The target is a DUF465 domain-containing protein from Roseobacteraceae.

Target sequence: MNSRLTTRATSLDARANALASRKQRLDAEIDAEMIRPAPCHLQLGKLKRSKLRLKDEIAEIEGVLSTVQRARLERRAS

Starting nanobody (both chains numbered sequentially): QVQLQESGGGLVQAGGSLRLSCAASGSTSKIRDMGWYRQAPGKQREFVAISQDGKTIYAGSVKGRFTISRDNAKNTVYLQMNSLEPEDTAVYYCNVEVSLKDYWGQGTQVTVSA

Modelled complex:
Amino acid sequence: MNSRLTTRATSLDARANALASRKQRLDAEIDAEMIRPAPCHLQLGKLKRSKLRLKDEIAEIEGVLSTVQRARLERRAS
Amino acid sequence: QVQLQESGGGLVQAGGSLRLSCAASGSTSKIRDMGWYRQAPGKQREFVAISQDGKTIYAGSVKGRFTISRDNAKNTVYLQMNSLEPEDTAVYYCNVEVSLKDYWGQGTQVTVSA
Repeated sequence: MNSRLTTRATSLDARANALASRKQRLDAEIDAEMIRPAPCHLQLGKLKRSKLRLKDEIAEIEGVLSTVQRARLERRAS
Repeated sequence: QVQLQESGGGLVQAGGSLRLSCAASGSTSKIRDMGWYRQAPGKQREFVAISQDGKTIYAGSVKGRFTISRDNAKNTVYLQMNSLEPEDTAVYYCNVEVSLKDYWGQGTQVTVSA
């Protein structure tokens, strides 16, 4: 039980880090487009939609991590 | 740590207007962007309007009808929604990104009746 929770938390942490790296690259693309003399509205919209998907995936993983870590602490405290 | 307070939702008839507000408090000195997102039943959450670096970005479906504005002194973002249509019915969420962390409001329901 505790070993499975530790393994799942480690896997979720690795996935969240990968998604955060992808989000950072999207932010760099957004920033580069924003500083152009005539930013492309369609490209910015596309990049912002992609960023939203990453934000949602990261938030979901962080919520699951919080639940898993709370379960580990409750077992330890009992 | 950032707290968000949303207001302004409700029920309105098609063609009507609503104004949403979202005030951010707490550790707000490094806000990257502030914006509005929405989710209709059975659909994915979509961006509506984002304010970043003094510029605004709108989803195509709301451009020309919705206006985002921001009061930096109050750390508050507004969404003026005009010419509302039933397709605009959704839960609207305020989002604030500070550094690499996202903060979301609890959502406010906007219902547009035919």

All structures and binding outcomes here were computed, and none has been tested experimentally.

Introduced into the starting binder, D53S+K55R+I57V was a predicted setback. In CDR2, Asp53 had sat near the like-charged target Asp31, Lys55 had hydrogen-bonded to the backbone of target Met34, and Ile57 had rested against target Leu44 and Lys48. The variant could not be placed reliably, but valine's shorter reach may have outweighed any relief of repulsion.

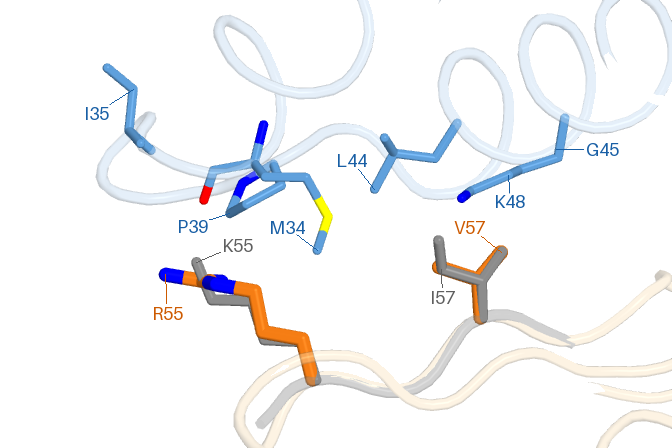
I57V and K55R overlaid on the earlier pose, with old side chains gray, new ones orange, and target residues, including Met34, Leu44 and Lys48, blue. Dashes in these pictures mark polar contacts in a single prediction; only those that persist from model to model count as bonds in the text.

The verdict on D33E+K55R was a large predicted benefit. In CDR1, Asp33 had formed salt bridges with target Lys48 and Lys51, and the longer glutamate also reached target Lys55. Binder Arg55 kept the hydrogen bond to Met34 and added contact with target Pro39, while framework Trp104 gained contact with target Lys55. Extra reach plausibly helped at either mutated site, and this variant became the incumbent.

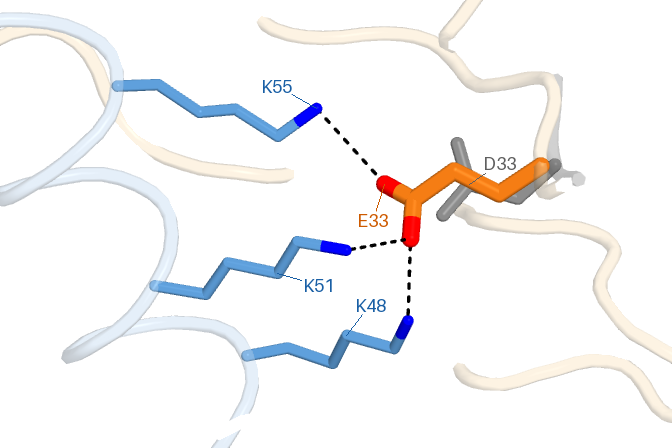
D33E with target Lys48, Lys51 and Lys55.

With D53E+E97Q, the binder appeared in the model to bind about as tightly. Glu53 no longer sat near target Asp31. In CDR3, Gln97 traded salt bridges to target Lys51 and Lys55, and repulsion from Asp27, for hydrogen bonds to Asp27 and Lys51. The binder's Leu100 backbone gained a hydrogen bond to target Lys23, but its Gln52 lost one to Asp31. Gains and losses perhaps cancelled, and the incumbent stayed.

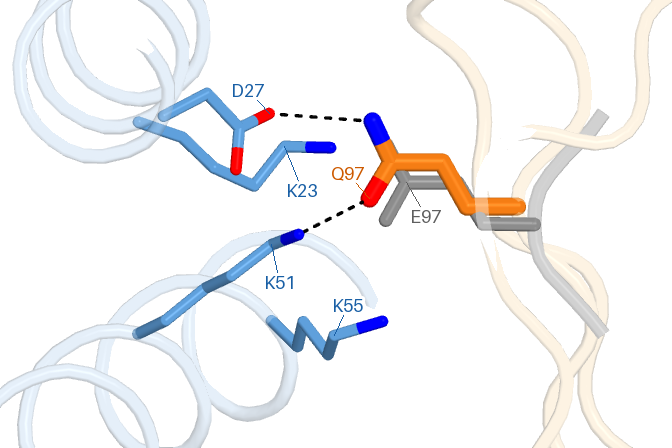
E97Q with target Lys23, Asp27, Lys51 and Lys55.

I57A+E97D gave a far looser predicted binder than the incumbent, with no dependable placement. Alanine removed most of the side chain that had met target Leu44 and Lys48. Aspartate kept the charge at binder position 97 but may have fallen short of target Lys51 and Lys55.

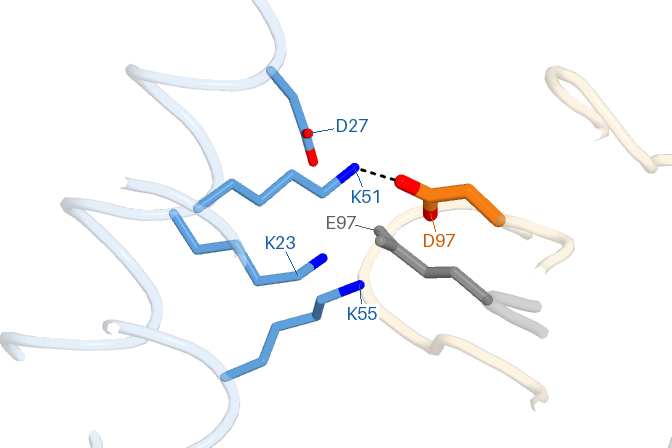
E97D with target Asp27, Lys51 and Lys55.

The I50L+I57P variant was predicted to bind much worse. Both CDR2 isoleucines had leaned on target Lys48, whose long hydrocarbon stem can accept nonpolar neighbors. No clear arrangement emerged, but leucine branches differently and proline constrains the backbone, so either could have spoiled the fit.

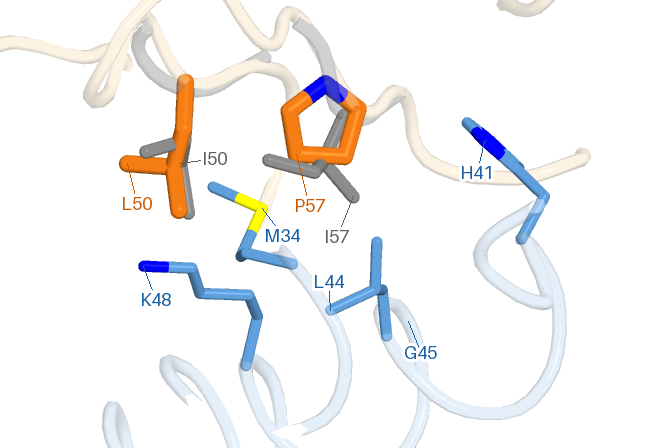
I50L and I57P overlaid on the earlier pose, near target Leu44 and Lys48.

T56L+L100A+D102W was a major setback for modeled binding and left the complex uncertain. Binder Thr56 had made no lasting contact, whereas in CDR3 Leu100 had touched target Gln24 and Asp102 had paired with target Lys23 and Lys55. Losing that negative charge, fitting in a bulky tryptophan or trimming the leucine could each have been costly.

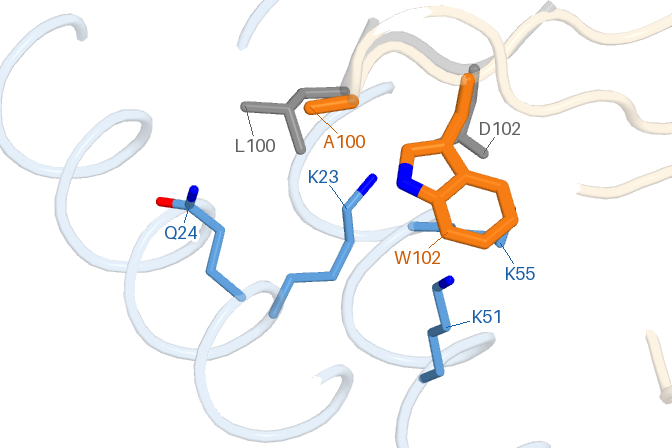
L100A and D102W overlaid on the earlier pose, near target Lys23, Gln24 and Lys55.

Q52D+R55P+D102N was computed to be strongly detrimental. In CDR2, Gln52 had hydrogen-bonded to both target Asp31 and Lys48, a pairing that suits an amide, whereas aspartate would repel Asp31. Proline removed the arginine's reach toward target Met34 and Pro39, and asparagine neutralized binder Asp102. Without a trustworthy structure, these remained possible causes only.

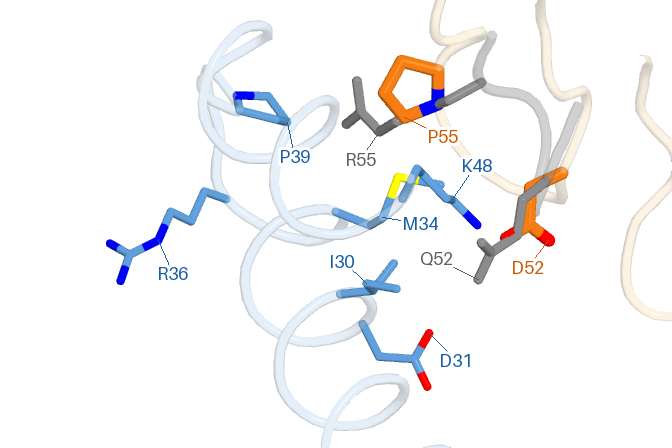
Q52D and R55P overlaid on the earlier pose, near target Asp31, Met34, Pro39 and Lys48.

With Q52R+R55M, the modeled binder appeared to bind far less tightly and had no well-defined position. Arginine at 52 could complement target Asp31 but would confront Lys48, the reverse of aspartate's difficulty. Methionine at 55 offered no comparable hydrogen-bond donor for the backbone of target Met34.

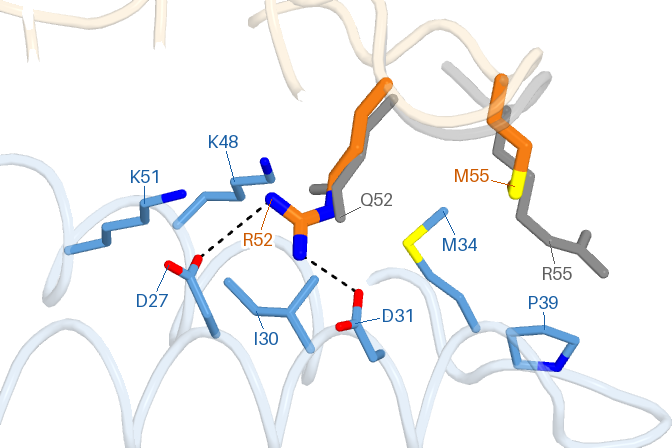
Q52R and R55M with target Asp31, Met34, Pro39 and Lys48.

E33D+I57A yielded a much looser predicted binder than the incumbent. It restored the aspartate that had not reached target Lys55 and again cut back the side chain facing target Leu44 and Lys48. The new contacts were unresolved, and either shortening could have contributed.

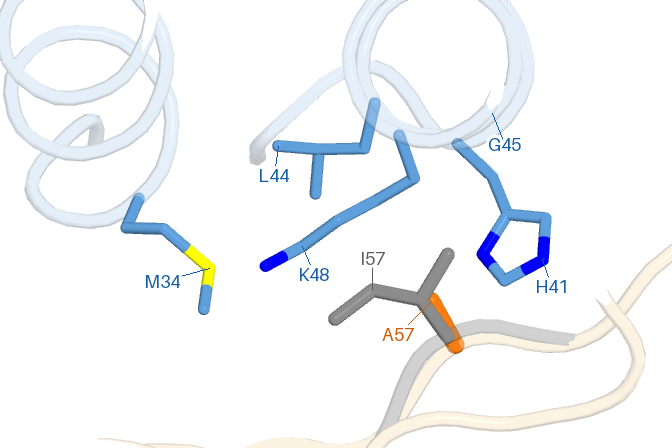
I57A overlaid on the earlier pose, near target Leu44 and Lys48.

The R32H+I57N variant bound far worse by prediction, without a credible docking. Arg32 in CDR1 had formed salt bridges with target Asp27 and Asp31, despite lying near Lys51. Histidine, shorter and mostly neutral, would struggle to replace them, while asparagine brought a polar group toward the nonpolar target Leu44.

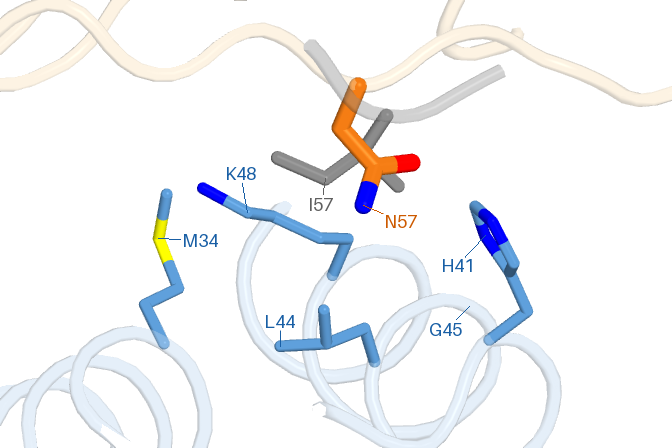
I57N with target Leu44 and Lys48.

Introducing T28S+R32N+I57Y was a large predicted setback, and the placement was again doubtful. Thr28 in CDR1 had no persistent target partner, making the other mutations likelier causes. Asparagine gave up the charge facing target Asp27 and Asp31, and tyrosine may have been too bulky beside target Leu44.

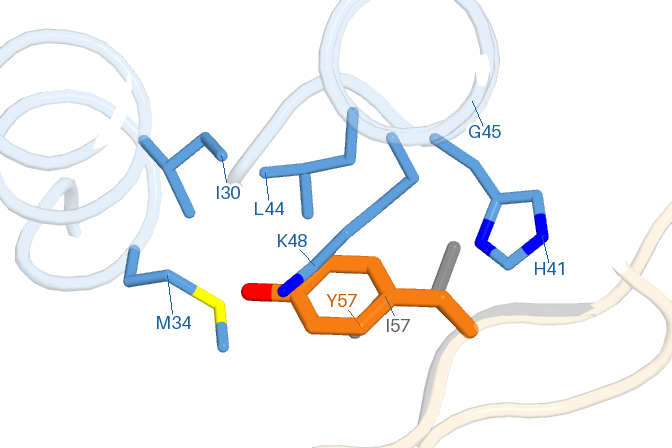
I57Y overlaid on the earlier pose, near target Leu44 and Lys48.

The computed verdict on R55D+I57M+D102N was strongly detrimental. Aspartate at binder position 55 could not donate the hydrogen bond to target Met34, and Asn102 could not form salt bridges with target Lys23 and Lys55. Methionine kept position 57 nonpolar but changed its shape. No reliable structure distinguished these effects.

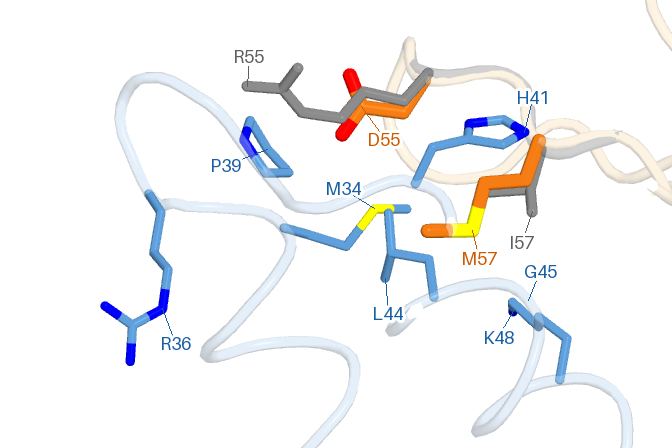
R55D and I57M overlaid on the earlier pose, near target Met34, Pro39, Leu44 and Lys48.

With I57Q+L100V, the binder was expected to bind much less tightly, and its position was unsettled. Glutamine put a polar tip where isoleucine had met target Leu44 and Lys48, while valine shortened the side chain against target Gln24. Poorer nonpolar contact at either site was a plausible explanation.

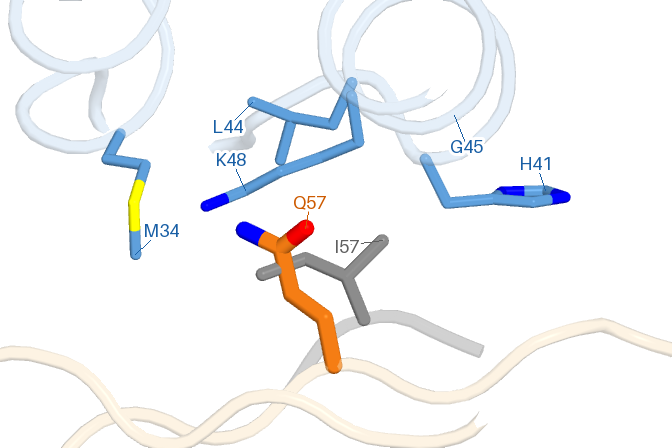
I57Q with target Leu44 and Lys48.

E97Q+S99G+L100I produced a tighter predicted binder than the incumbent and replaced it. Gln97 again hydrogen-bonded to target Asp27 and Lys51, an amide suiting these opposite charges. Ile100 kept the contact with target Gln24, and its backbone bonded to Lys23. Neither serine nor glycine at binder position 99 held a steady contact. Since these hydrogen bonds had also appeared with D53E+E97Q, they did not by themselves explain the gain. Keeping Gln52 bonded to target Asp31, or subtly reshaping CDR3, may have mattered.

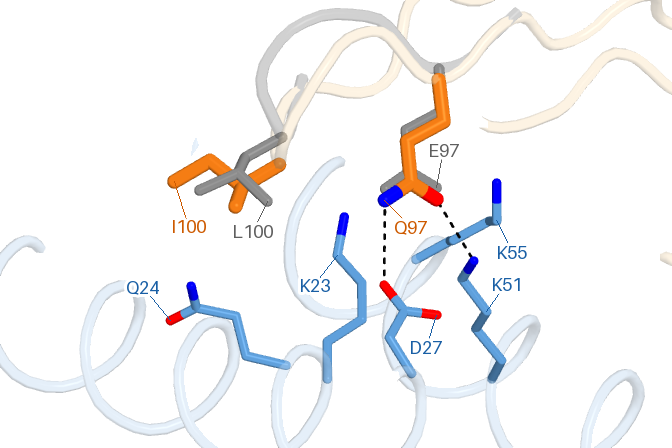
E97Q and L100I with target Lys23, Gln24, Asp27 and Lys51.

The R32H+E33D+Q97E variant was predicted to bind far worse than this new incumbent. It removed the arginine serving target Asp27 and Asp31, shortened the acid serving the target lysines, and returned a negative charge to the vicinity of Asp27. Charge matching probably suffered, although the model gave no firm geometry.

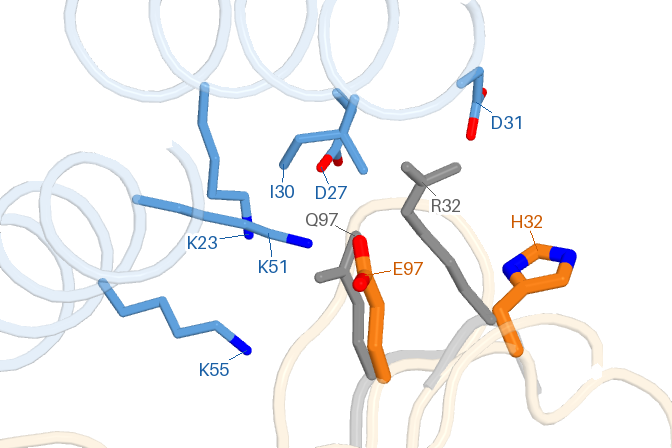
R32H and Q97E overlaid on the earlier pose, near target Asp27, Asp31, Lys51 and Lys55.

R32V+Q52F+I57E was a severe setback for predicted binding and could not be positioned with confidence. Valine and phenylalanine lacked the polar groups with which binder Arg32 and Gln52 had engaged target Asp31. Glutamate at 57 might have attracted target Lys48, but would have been a poor neighbor for Leu44.

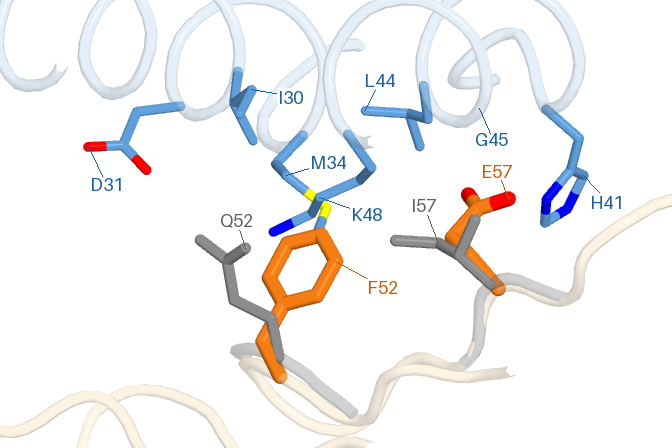
Q52F and I57E overlaid on the earlier pose, near target Asp31, Met34, Leu44 and Lys48.

R32M+Q97M+K101Y was computed to be highly detrimental, with no convincing complex. The methionines offered length without the polar ends that had engaged target Asp27, Asp31 and Lys51. Tyrosine removed the charge with which Lys101 in CDR3 had paired with target Glu62. Length alone seemed a poor substitute for complementary charges and hydrogen bonds.

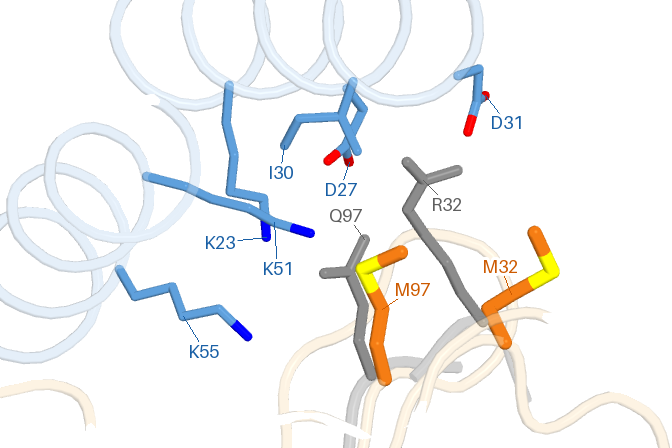
R32M and Q97M overlaid on the earlier pose, near target Asp27, Asp31 and Lys51.

The best design carried D33E+K55R+E97Q+S99G+L100I. It was predicted to bind far better than the start, with moderate confidence in its interface.

Final sequence: QVQLQESGGGLVQAGGSLRLSCAASGSTSKIREMGWYRQAPGKQREFVAISQDGRTIYAGSVKGRFTISRDNAKNTVYLQMNSLEPEDTAVYYCNVQVGIKDYWGQGTQVTVSA

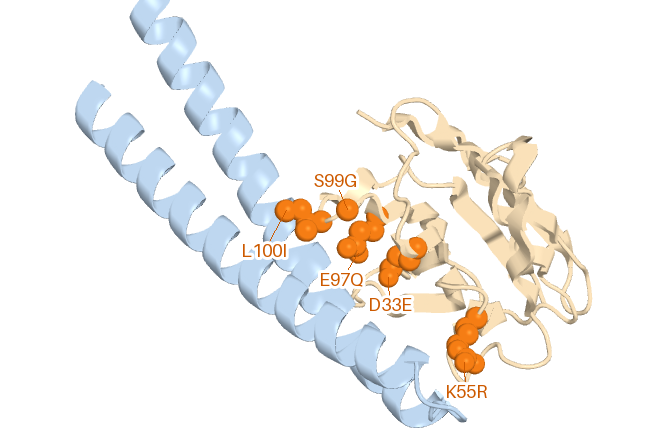
The whole final complex, with the target pale blue, the binder pale orange and side chains that differ from the start as orange spheres.

The predictions favored a binder that matched the charges along this target's helices. Target Lys48, Lys51 and Lys55 suited a long acid at binder position 33, and target Lys23 and Lys55 suited Asp102. Target Asp27 and Asp31 paired with binder Arg32, Asp56 with Arg45, and Glu62 with Lys101. Where opposite target charges lay together, glutamine fitted, at position 52 between Asp31 and Lys48 and at 97 between Asp27 and Lys51.

Close packing completed the modeled interface. Binder Arg55 lay against target Met34 and Pro39, Ile100 against Gln24, and Ile50 and Ile57 against Lys48, with Ile57 also meeting Leu44. The framework aromatics Tyr37, Phe47 and Trp104, never varied, covered the target stretch from Gly45 to Lys55.

Every variant that replaced binder Ile57, Arg32, Gln52 or Asp102 fared worse, although always with other mutations alongside. The predictions therefore favored keeping those residues, and avoiding shortened acids at 33, prolines in CDR2 and nonpolar replacements for side chains that met the target's charges.